# Fitting a nanobody to the helix and strand of Rpo11

The surface this nanobody covers is a helix, a neighbouring strand and the loops around them, with greasy and charged side chains intermixed. It belongs to Rpo11, a subunit of the archaeal DNA-directed RNA polymerase.

Target sequence: MRPMEFKLVEKKKDMLKLEIADPDDTLIYPLIHELLQDKNVVEARYVTGHPQLDKPVLEIEVKEGKPQAALKKAAKSLSNQFLEARQLIEKQLG

Starting nanobody: EVQLVESGGGLVKPGGSLRLSCAASGFTVSNYVLAWFRQAPGKEREFVSKIILSGDTAYADSVKGRFTISRDNAKNSLYLQMNSLRAEDTAVYYCARNGETPYGIGKIWGQGTLVTVSS

A model of the two together, with the target as the first chain:
Amino acid sequence: MRPMEFKLVEKKKDMLKLEIADPDDTLIYPLIHELLQDKNVVEARYVTGHPQLDKPVLEIEVKEGKPQAALKKAAKSLSNQFLEARQLIEKQLG
Amino acid sequence: EVQLVESGGGLVKPGGSLRLSCAASGFTVSNYVLAWFRQAPGKEREFVSKIILSGDTAYADSVKGRFTISRDNAKNSLYLQMNSLRAEDTAVYYCARNGETPYGIGKIWGQGTLVTVSS
């Protein structure tokens, strides 16, 4: 399985559009849901298209600052949630 | 079937107030990020406000302090209280639900309700 790759399609002051090669929906869907919970995120869309013909596109628009910062923040938040889950499991079962 | 139906639009004078409603069906409003957008004639649809799962809210700078988004889980509805209305607030207002769609993750839109702010 090839690693997921983000390719820039369009970049504006407050908007970022990325094409995703070898997408992993088990990572992308939680990431988008984290983005949607960010008050600074105006738009977070993920369009999959035809699985054999199209590469999915991730679009992020923010109210202020940089959209890539919002993406990094969401990824860090998700990572912290999994770390907390591991620590809880180790404390209770381990 | 997921549906969003806006109501409460109308004609109002500058400085006036109006309350928009969005009745949701086919899903539970507290489980989704919900938003209001608006589109003035000849312009692109623009963000107005959103409410996230926790109940925290965010607003476009142009409406902050004048508009209040809220939801009523018992009535499965989203609201926008608009105070101190200005001519530039004239637009069709849409409510939207974020979440999974058949084509990925995106928005499901209502039909819109027209707000006209005029002397």

Every structure and outcome here comes from computer prediction, with nothing measured. Each mutant is compared with the template, meaning the best design so far. Numbering is sequential along each chain, and residues are the nanobody's unless assigned to the target.

## 1. What do amides at positions 52 and 104 do?

I52Q in CDR2 with G104N in CDR3 is predicted to be very harmful. In the template, Ile52 rests against target Gln37, and Gly104 grazes target Tyr29, Tyr46 and Thr48. The mutant cannot be placed reliably, and either substitution could be responsible.

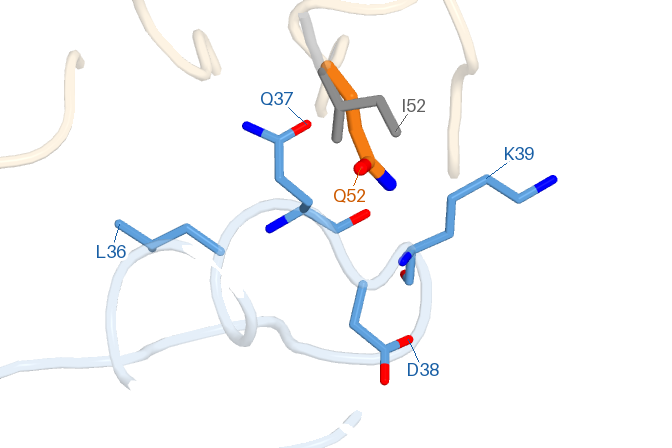
I52Q overlaid on the template's pose, with the old side chain gray, the new one orange and target Leu36 to Lys39 blue. Only one of the repeated predictions is pictured each time, with dashes for its possible hydrogen bonds; the description keeps to bonds found in a majority of the models.

## 2. What if position 33 grows and position 50 shrinks?

Together, V33Y and K50V are predicted to be severely harmful. Val33 in CDR1 touches target Leu36. Lys50 in CDR2 lies against target Lys39 and hydrogen-bonds to the target backbone at Leu36, Asp38 and Val41. Valine cannot supply those bonds and tyrosine may crowd the helix, but no dependable complex emerges to separate these explanations.

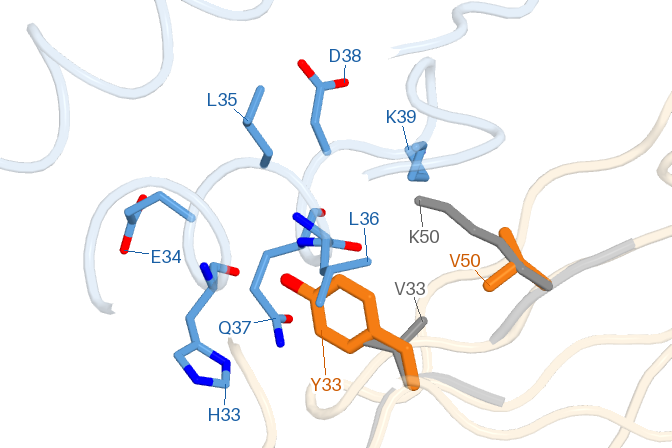
K50V and V33Y overlaid on the template's pose, beside target His33 to Lys39.

## 3. How do glutamine at 57 and methionine at 103 fare?

T57Q plus Y103M is predicted to be harmless, with no gain to carry forward. Either residue at CDR2 position 57 only brushes target Lys39. In CDR3, position 103 hydrogen-bonds to target Thr48 through its main chain, which methionine offers just as tyrosine does.

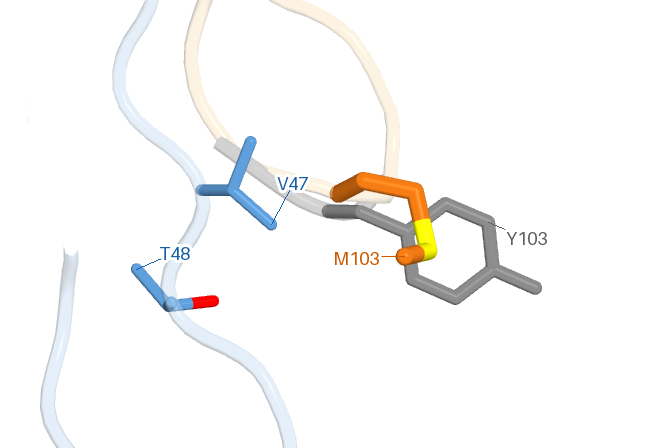
Y103M next to target Val47 and Thr48.

## 4. What does methionine do at 52?

The prediction for I52M is neutral, so the template stays. Methionine keeps isoleucine's contact with target Gln37 and reaches target Lys39, while neighbouring Leu53 stops packing against that glutamine. The site appears to accept another nonpolar shape.

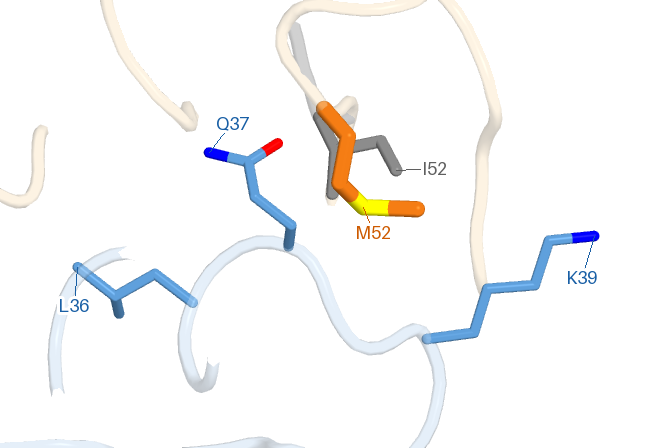
I52M among target Leu36, Gln37 and Lys39.

## 5. What about glutamine at 52 alone?

By itself, I52Q is predicted to be very harmful, enough to account for the first mutant's result. Where isoleucine sits against target Gln37, glutamine gives no trustworthy arrangement. Since methionine is similar in size and tolerated, polarity is the likelier problem.

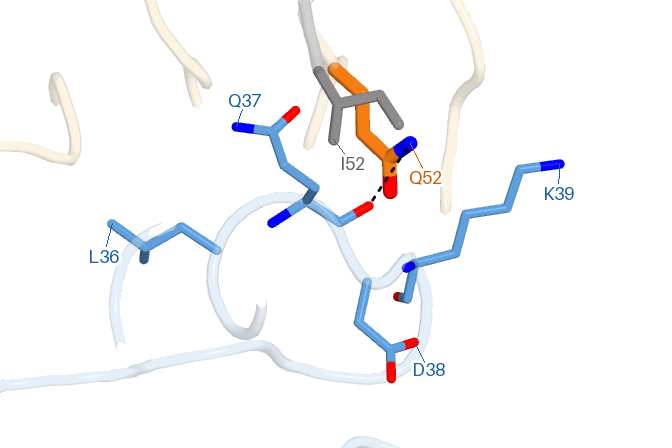
I52Q beside target Leu36 to Lys39.

## 6. How do aromatic rings at 50 and 100 fare?

Pairing K50F with E100F is predicted to be strongly harmful, and the binding mode becomes uncertain. A phenyl ring cannot reproduce the hydrogen bonds of Lys50 to the target backbone. Glu100 in CDR3 leans on target Tyr29, however, so its replacement may contribute too.

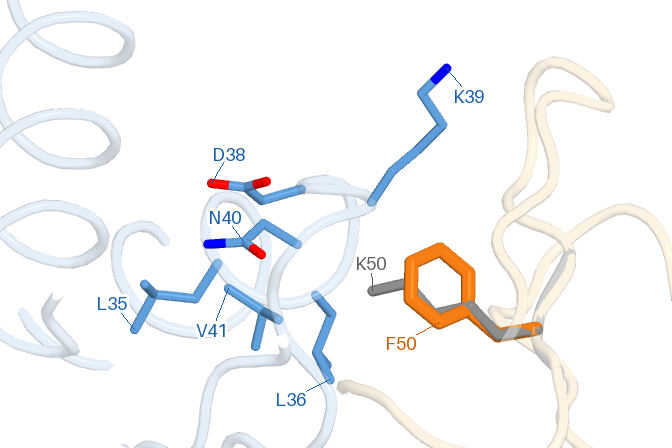
K50F overlaid on the template's pose, near target Leu36, Asp38, Lys39 and Val41.

## 7. What happens with serine at 53?

L53S in CDR2 is predicted to be harmless, though no better, and leucine stays. The main-chain hydrogen bond to target Gln37 survives, while serine trades leucine's packing for a hydrogen bond to the same residue. Glutamine has both a hydrocarbon stem and a polar tip, which may explain why either partner serves.

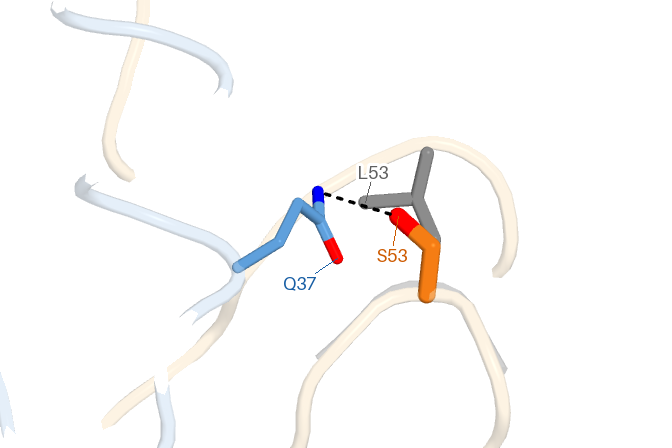
L53S beside target Gln37.

## 8. What if CDR3 becomes more negative at 99 and 107?

G99E and K107L in combination are predicted to be very harmful. Gly99 has no lasting contact with the target, whereas Lys107 forms a salt bridge with target Glu43. The mutant, which finds no clear placement, removes that positive charge and may also restrict the loop by replacing a glycine.

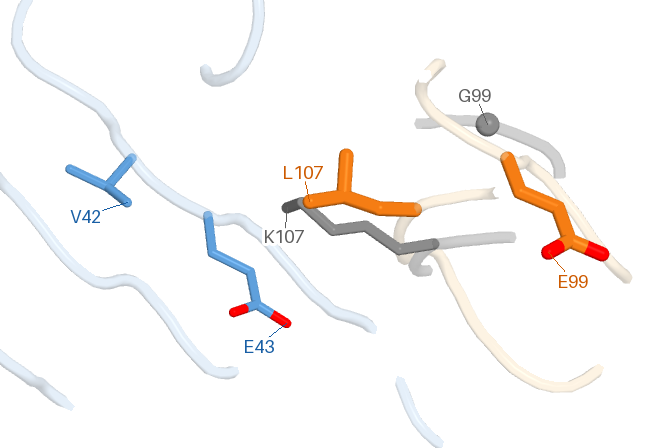
K107L and G99E with target Val42 and Glu43.

## 9. What do asparagine at 52 and leucine at 103 do?

I52N with Y103L is predicted to be highly harmful. The contacts do not explain this: Asn52 still touches target Gln37 and adds a hydrogen bond to its backbone, Leu103 keeps the bonds to target Thr48, and Asp56 now meets target Lys39. Polarity at 52 is a plausible cause, given the glutamine result.

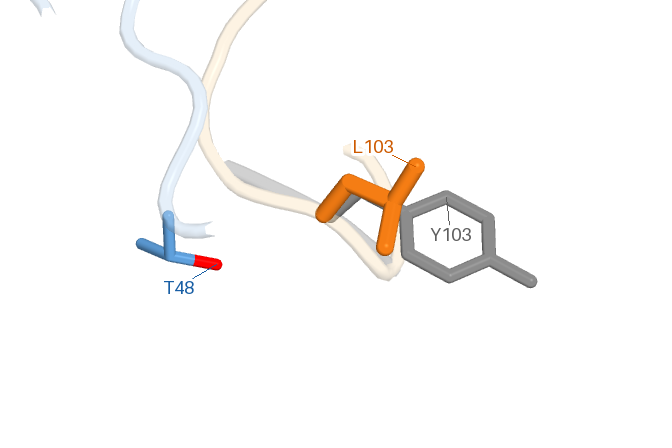
Y103L next to target Thr48.

## 10. What about leucine at 107 alone?

Even without G99E, K107L is predicted to be very harmful. Leucine cannot replace the lysine's salt bridge to target Glu43, and no convincing complex remains. This suggests that the charge pair helps hold CDR3 against the strand.

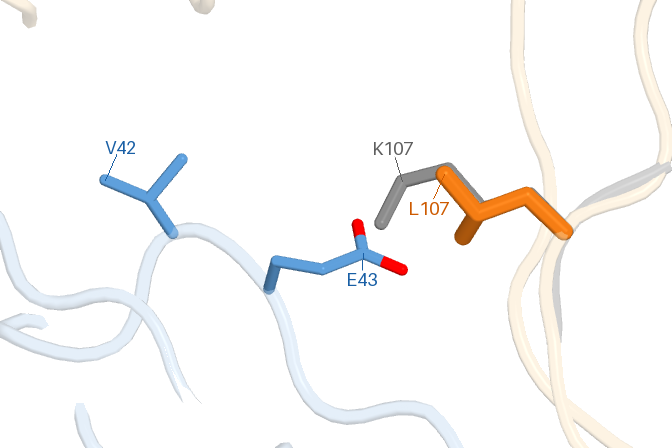
K107L overlaid on the template's pose, by target Val42 and Glu43.

## 11. What if positions 52 and 58 get smaller?

The CDR2 pair I52T and A58G is predicted to be severely harmful. Ile52 and Ala58 cover target Gln37 and Lys39 respectively, and the mutant has no well-defined position on Rpo11. Both substitutions remove nonpolar surface, so either could matter.

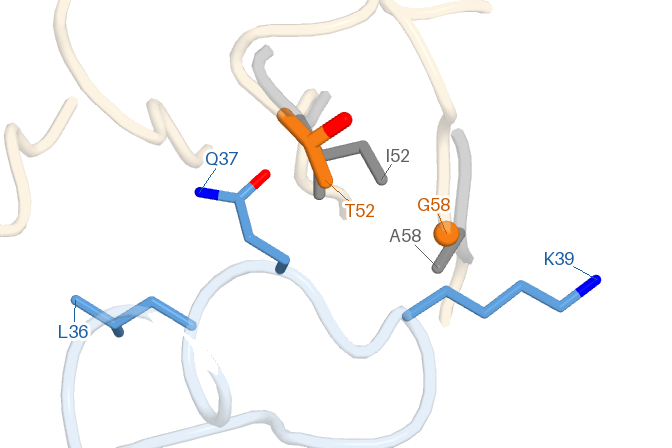
I52T and A58G near target Leu36, Gln37 and Lys39.

## 12. How do methionine at 50 and phenylalanine at 100 fare?

K50M alongside E100F is predicted to be very harmful, leaving the docking unresolved. Methionine resembles lysine in shape but lacks the charged tip that bonds to the target backbone. That loss is a likely cause, although replacing Glu100 beside target Tyr29 again clouds the reading.

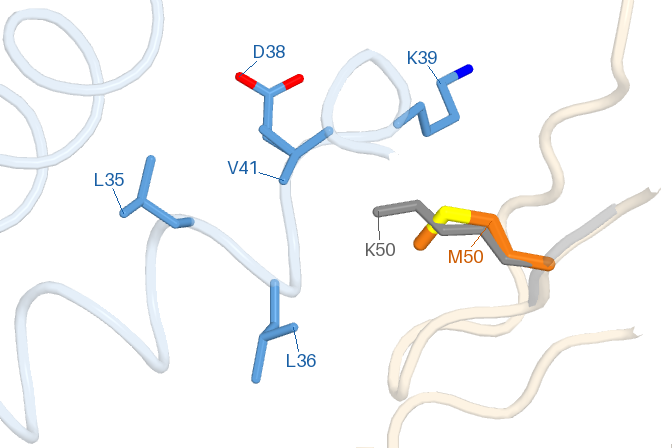
K50M overlaid on the template's pose, near target Leu36, Asp38, Lys39 and Val41.

## 13. What does aspartate do at 105?

I105D in CDR3 is predicted to be strongly harmful. Ile105 nestles against Tyr29, Ile32 and His33 on the target helix while its backbone pairs with that of target Tyr46. Aspartate yields no credible complex, probably because it puts a charge where a greasy side chain is sheltered from water.

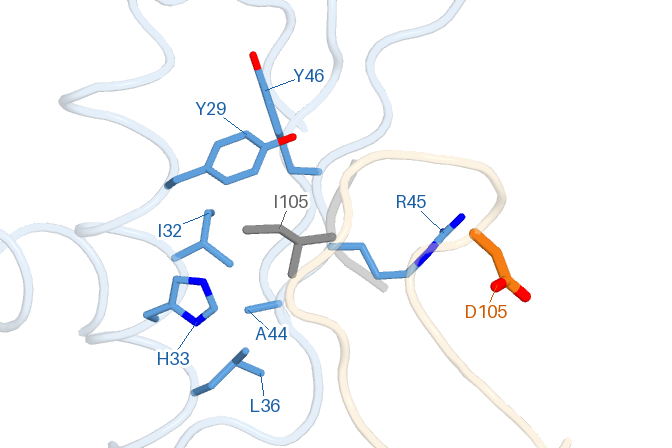
I105D overlaid on the template's pose, among target Tyr29, Ile32, His33 and Tyr46.

## 14. What do aspartate at 103 and glutamine at 106 do?

Y103D with G106Q is predicted to be helpful, and both enter the template. Gly106 in CDR3 only skims target Arg45, whereas Gln106 hydrogen-bonds to it and lies against target Val47. Asp103 retains the main-chain bonds to target Thr48. Elsewhere, Val33 reaches target Gln37 and Asn98 bonds to the backbone of target Ala44. Fuller contact with the strand may explain the gain, but neither substitution is tested alone.

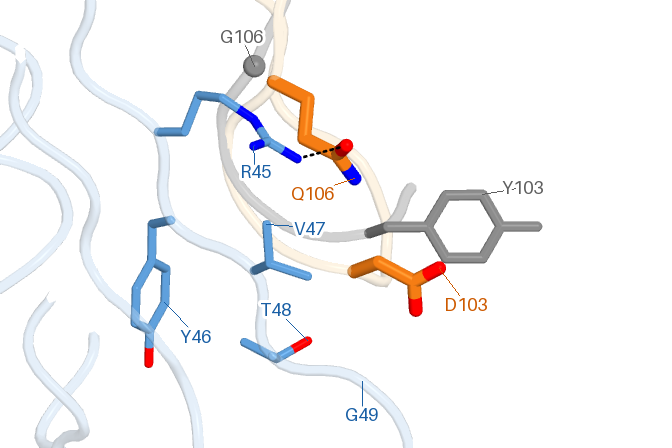
Y103D and G106Q along target Arg45 to Gly49.

## 15. What happens with aspartate at 98?

The CDR3 substitution N98D is predicted to be helpful and joins the template. Aspartate keeps asparagine's contact with target Leu36 but loses the bond to target Ala44. Lys107 gains a hydrogen bond to the backbone of target Val42. Gln106 now rests on target Arg45 without hydrogen-bonding and leaves target Val47, while Val33 leaves target Gln37. The new charge might help position Lys107, but these mixed changes give no clear explanation.

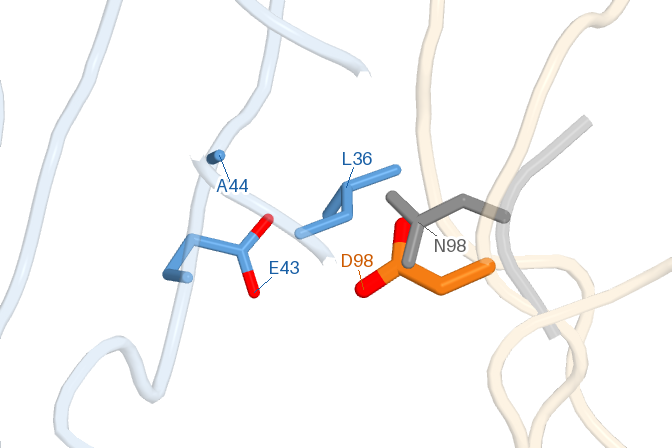
N98D near target Leu36, Glu43 and Ala44.

## 16. What if positions 98 and 104 grow?

Combining D98W and G104Q is predicted to be very harmful. Asp98 sits against target Leu36, and Gly104 lightly touches target Tyr29 and Tyr46. The larger side chains may not fit, though the mutant's structure is too uncertain to show this.

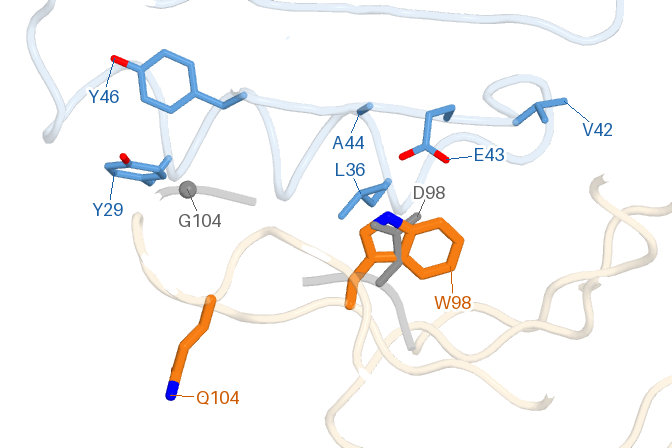
D98W and G104Q with target Tyr29, Leu36, Val42 to Ala44 and Tyr46.

## 17. How do histidine at 98 and tyrosine at 103 fare?

D98H with the reversion D103Y is predicted to be highly harmful. The contacts offer little explanation: His98 still meets target Leu36, Tyr103 keeps the bonds to target Thr48, and Gln106 regains target Val47. Both substitutions remove a negative charge, so electrostatics may be involved.

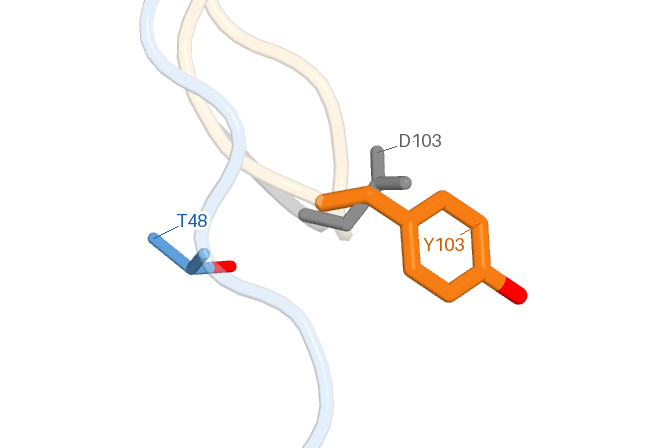
D103Y next to target Thr48.

## 18. What do like-for-like charges at 50 and 100 do?

K50R plus E100D is predicted to be severely harmful, with no reliable binding mode. In this template, Lys50 still bonds to the target backbone, while Glu100 touches target Tyr29 and His33 and hydrogen-bonds to the latter. Arginine may be too bulky, or aspartate too short.

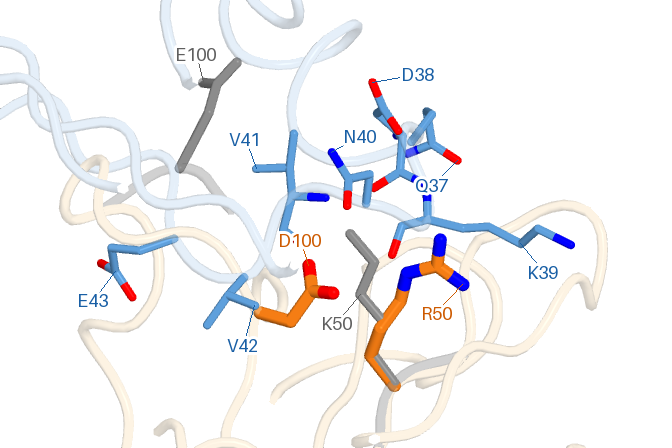
K50R and E100D overlaid on the template's pose, with target Gln37 to Glu43.

## What does Rpo11 want from a binder?

The best design is mutant 15, carrying N98D, Y103D and G106Q. It is predicted to be far better than the start, with a confidently modelled interface.

Final nanobody: EVQLVESGGGLVKPGGSLRLSCAASGFTVSNYVLAWFRQAPGKEREFVSKIILSGDTAYADSVKGRFTISRDNAKNSLYLQMNSLRAEDTAVYYCARDGETPDGIQKIWGQGTLVTVSS

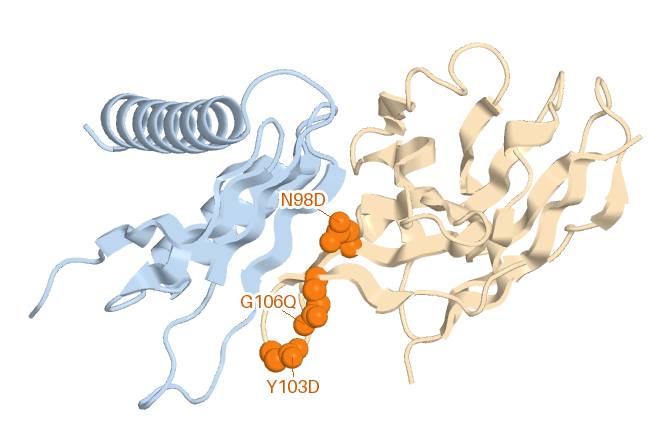
The whole final complex, with the target pale blue, the nanobody pale orange and side chains that differ from the start as orange spheres.

Along the helix, the predictions favor nonpolar side chains: isoleucine at 105 against target Tyr29, Ile32 and His33, and isoleucine or methionine at 52 against target Gln37. Where the helix ends, they favor Lys50 bonding to the target backbone, although every replacement there comes with a second substitution.

Along the strand, they favor Lys107 opposite target Glu43, with the CDR3 backbone bonded to target Tyr46 and nearby Thr48. Aspartate is preferred at 98, and Asp103 and Gln106 are favored as a pair. Positions 53 and 57 tolerate the alternatives tried.

The predictions argue against polar residues at 52, aspartate at 105 and giving up Lys50 or Lys107. Less certainly, they also discourage extra bulk at 98 or 104 and changes to Glu100.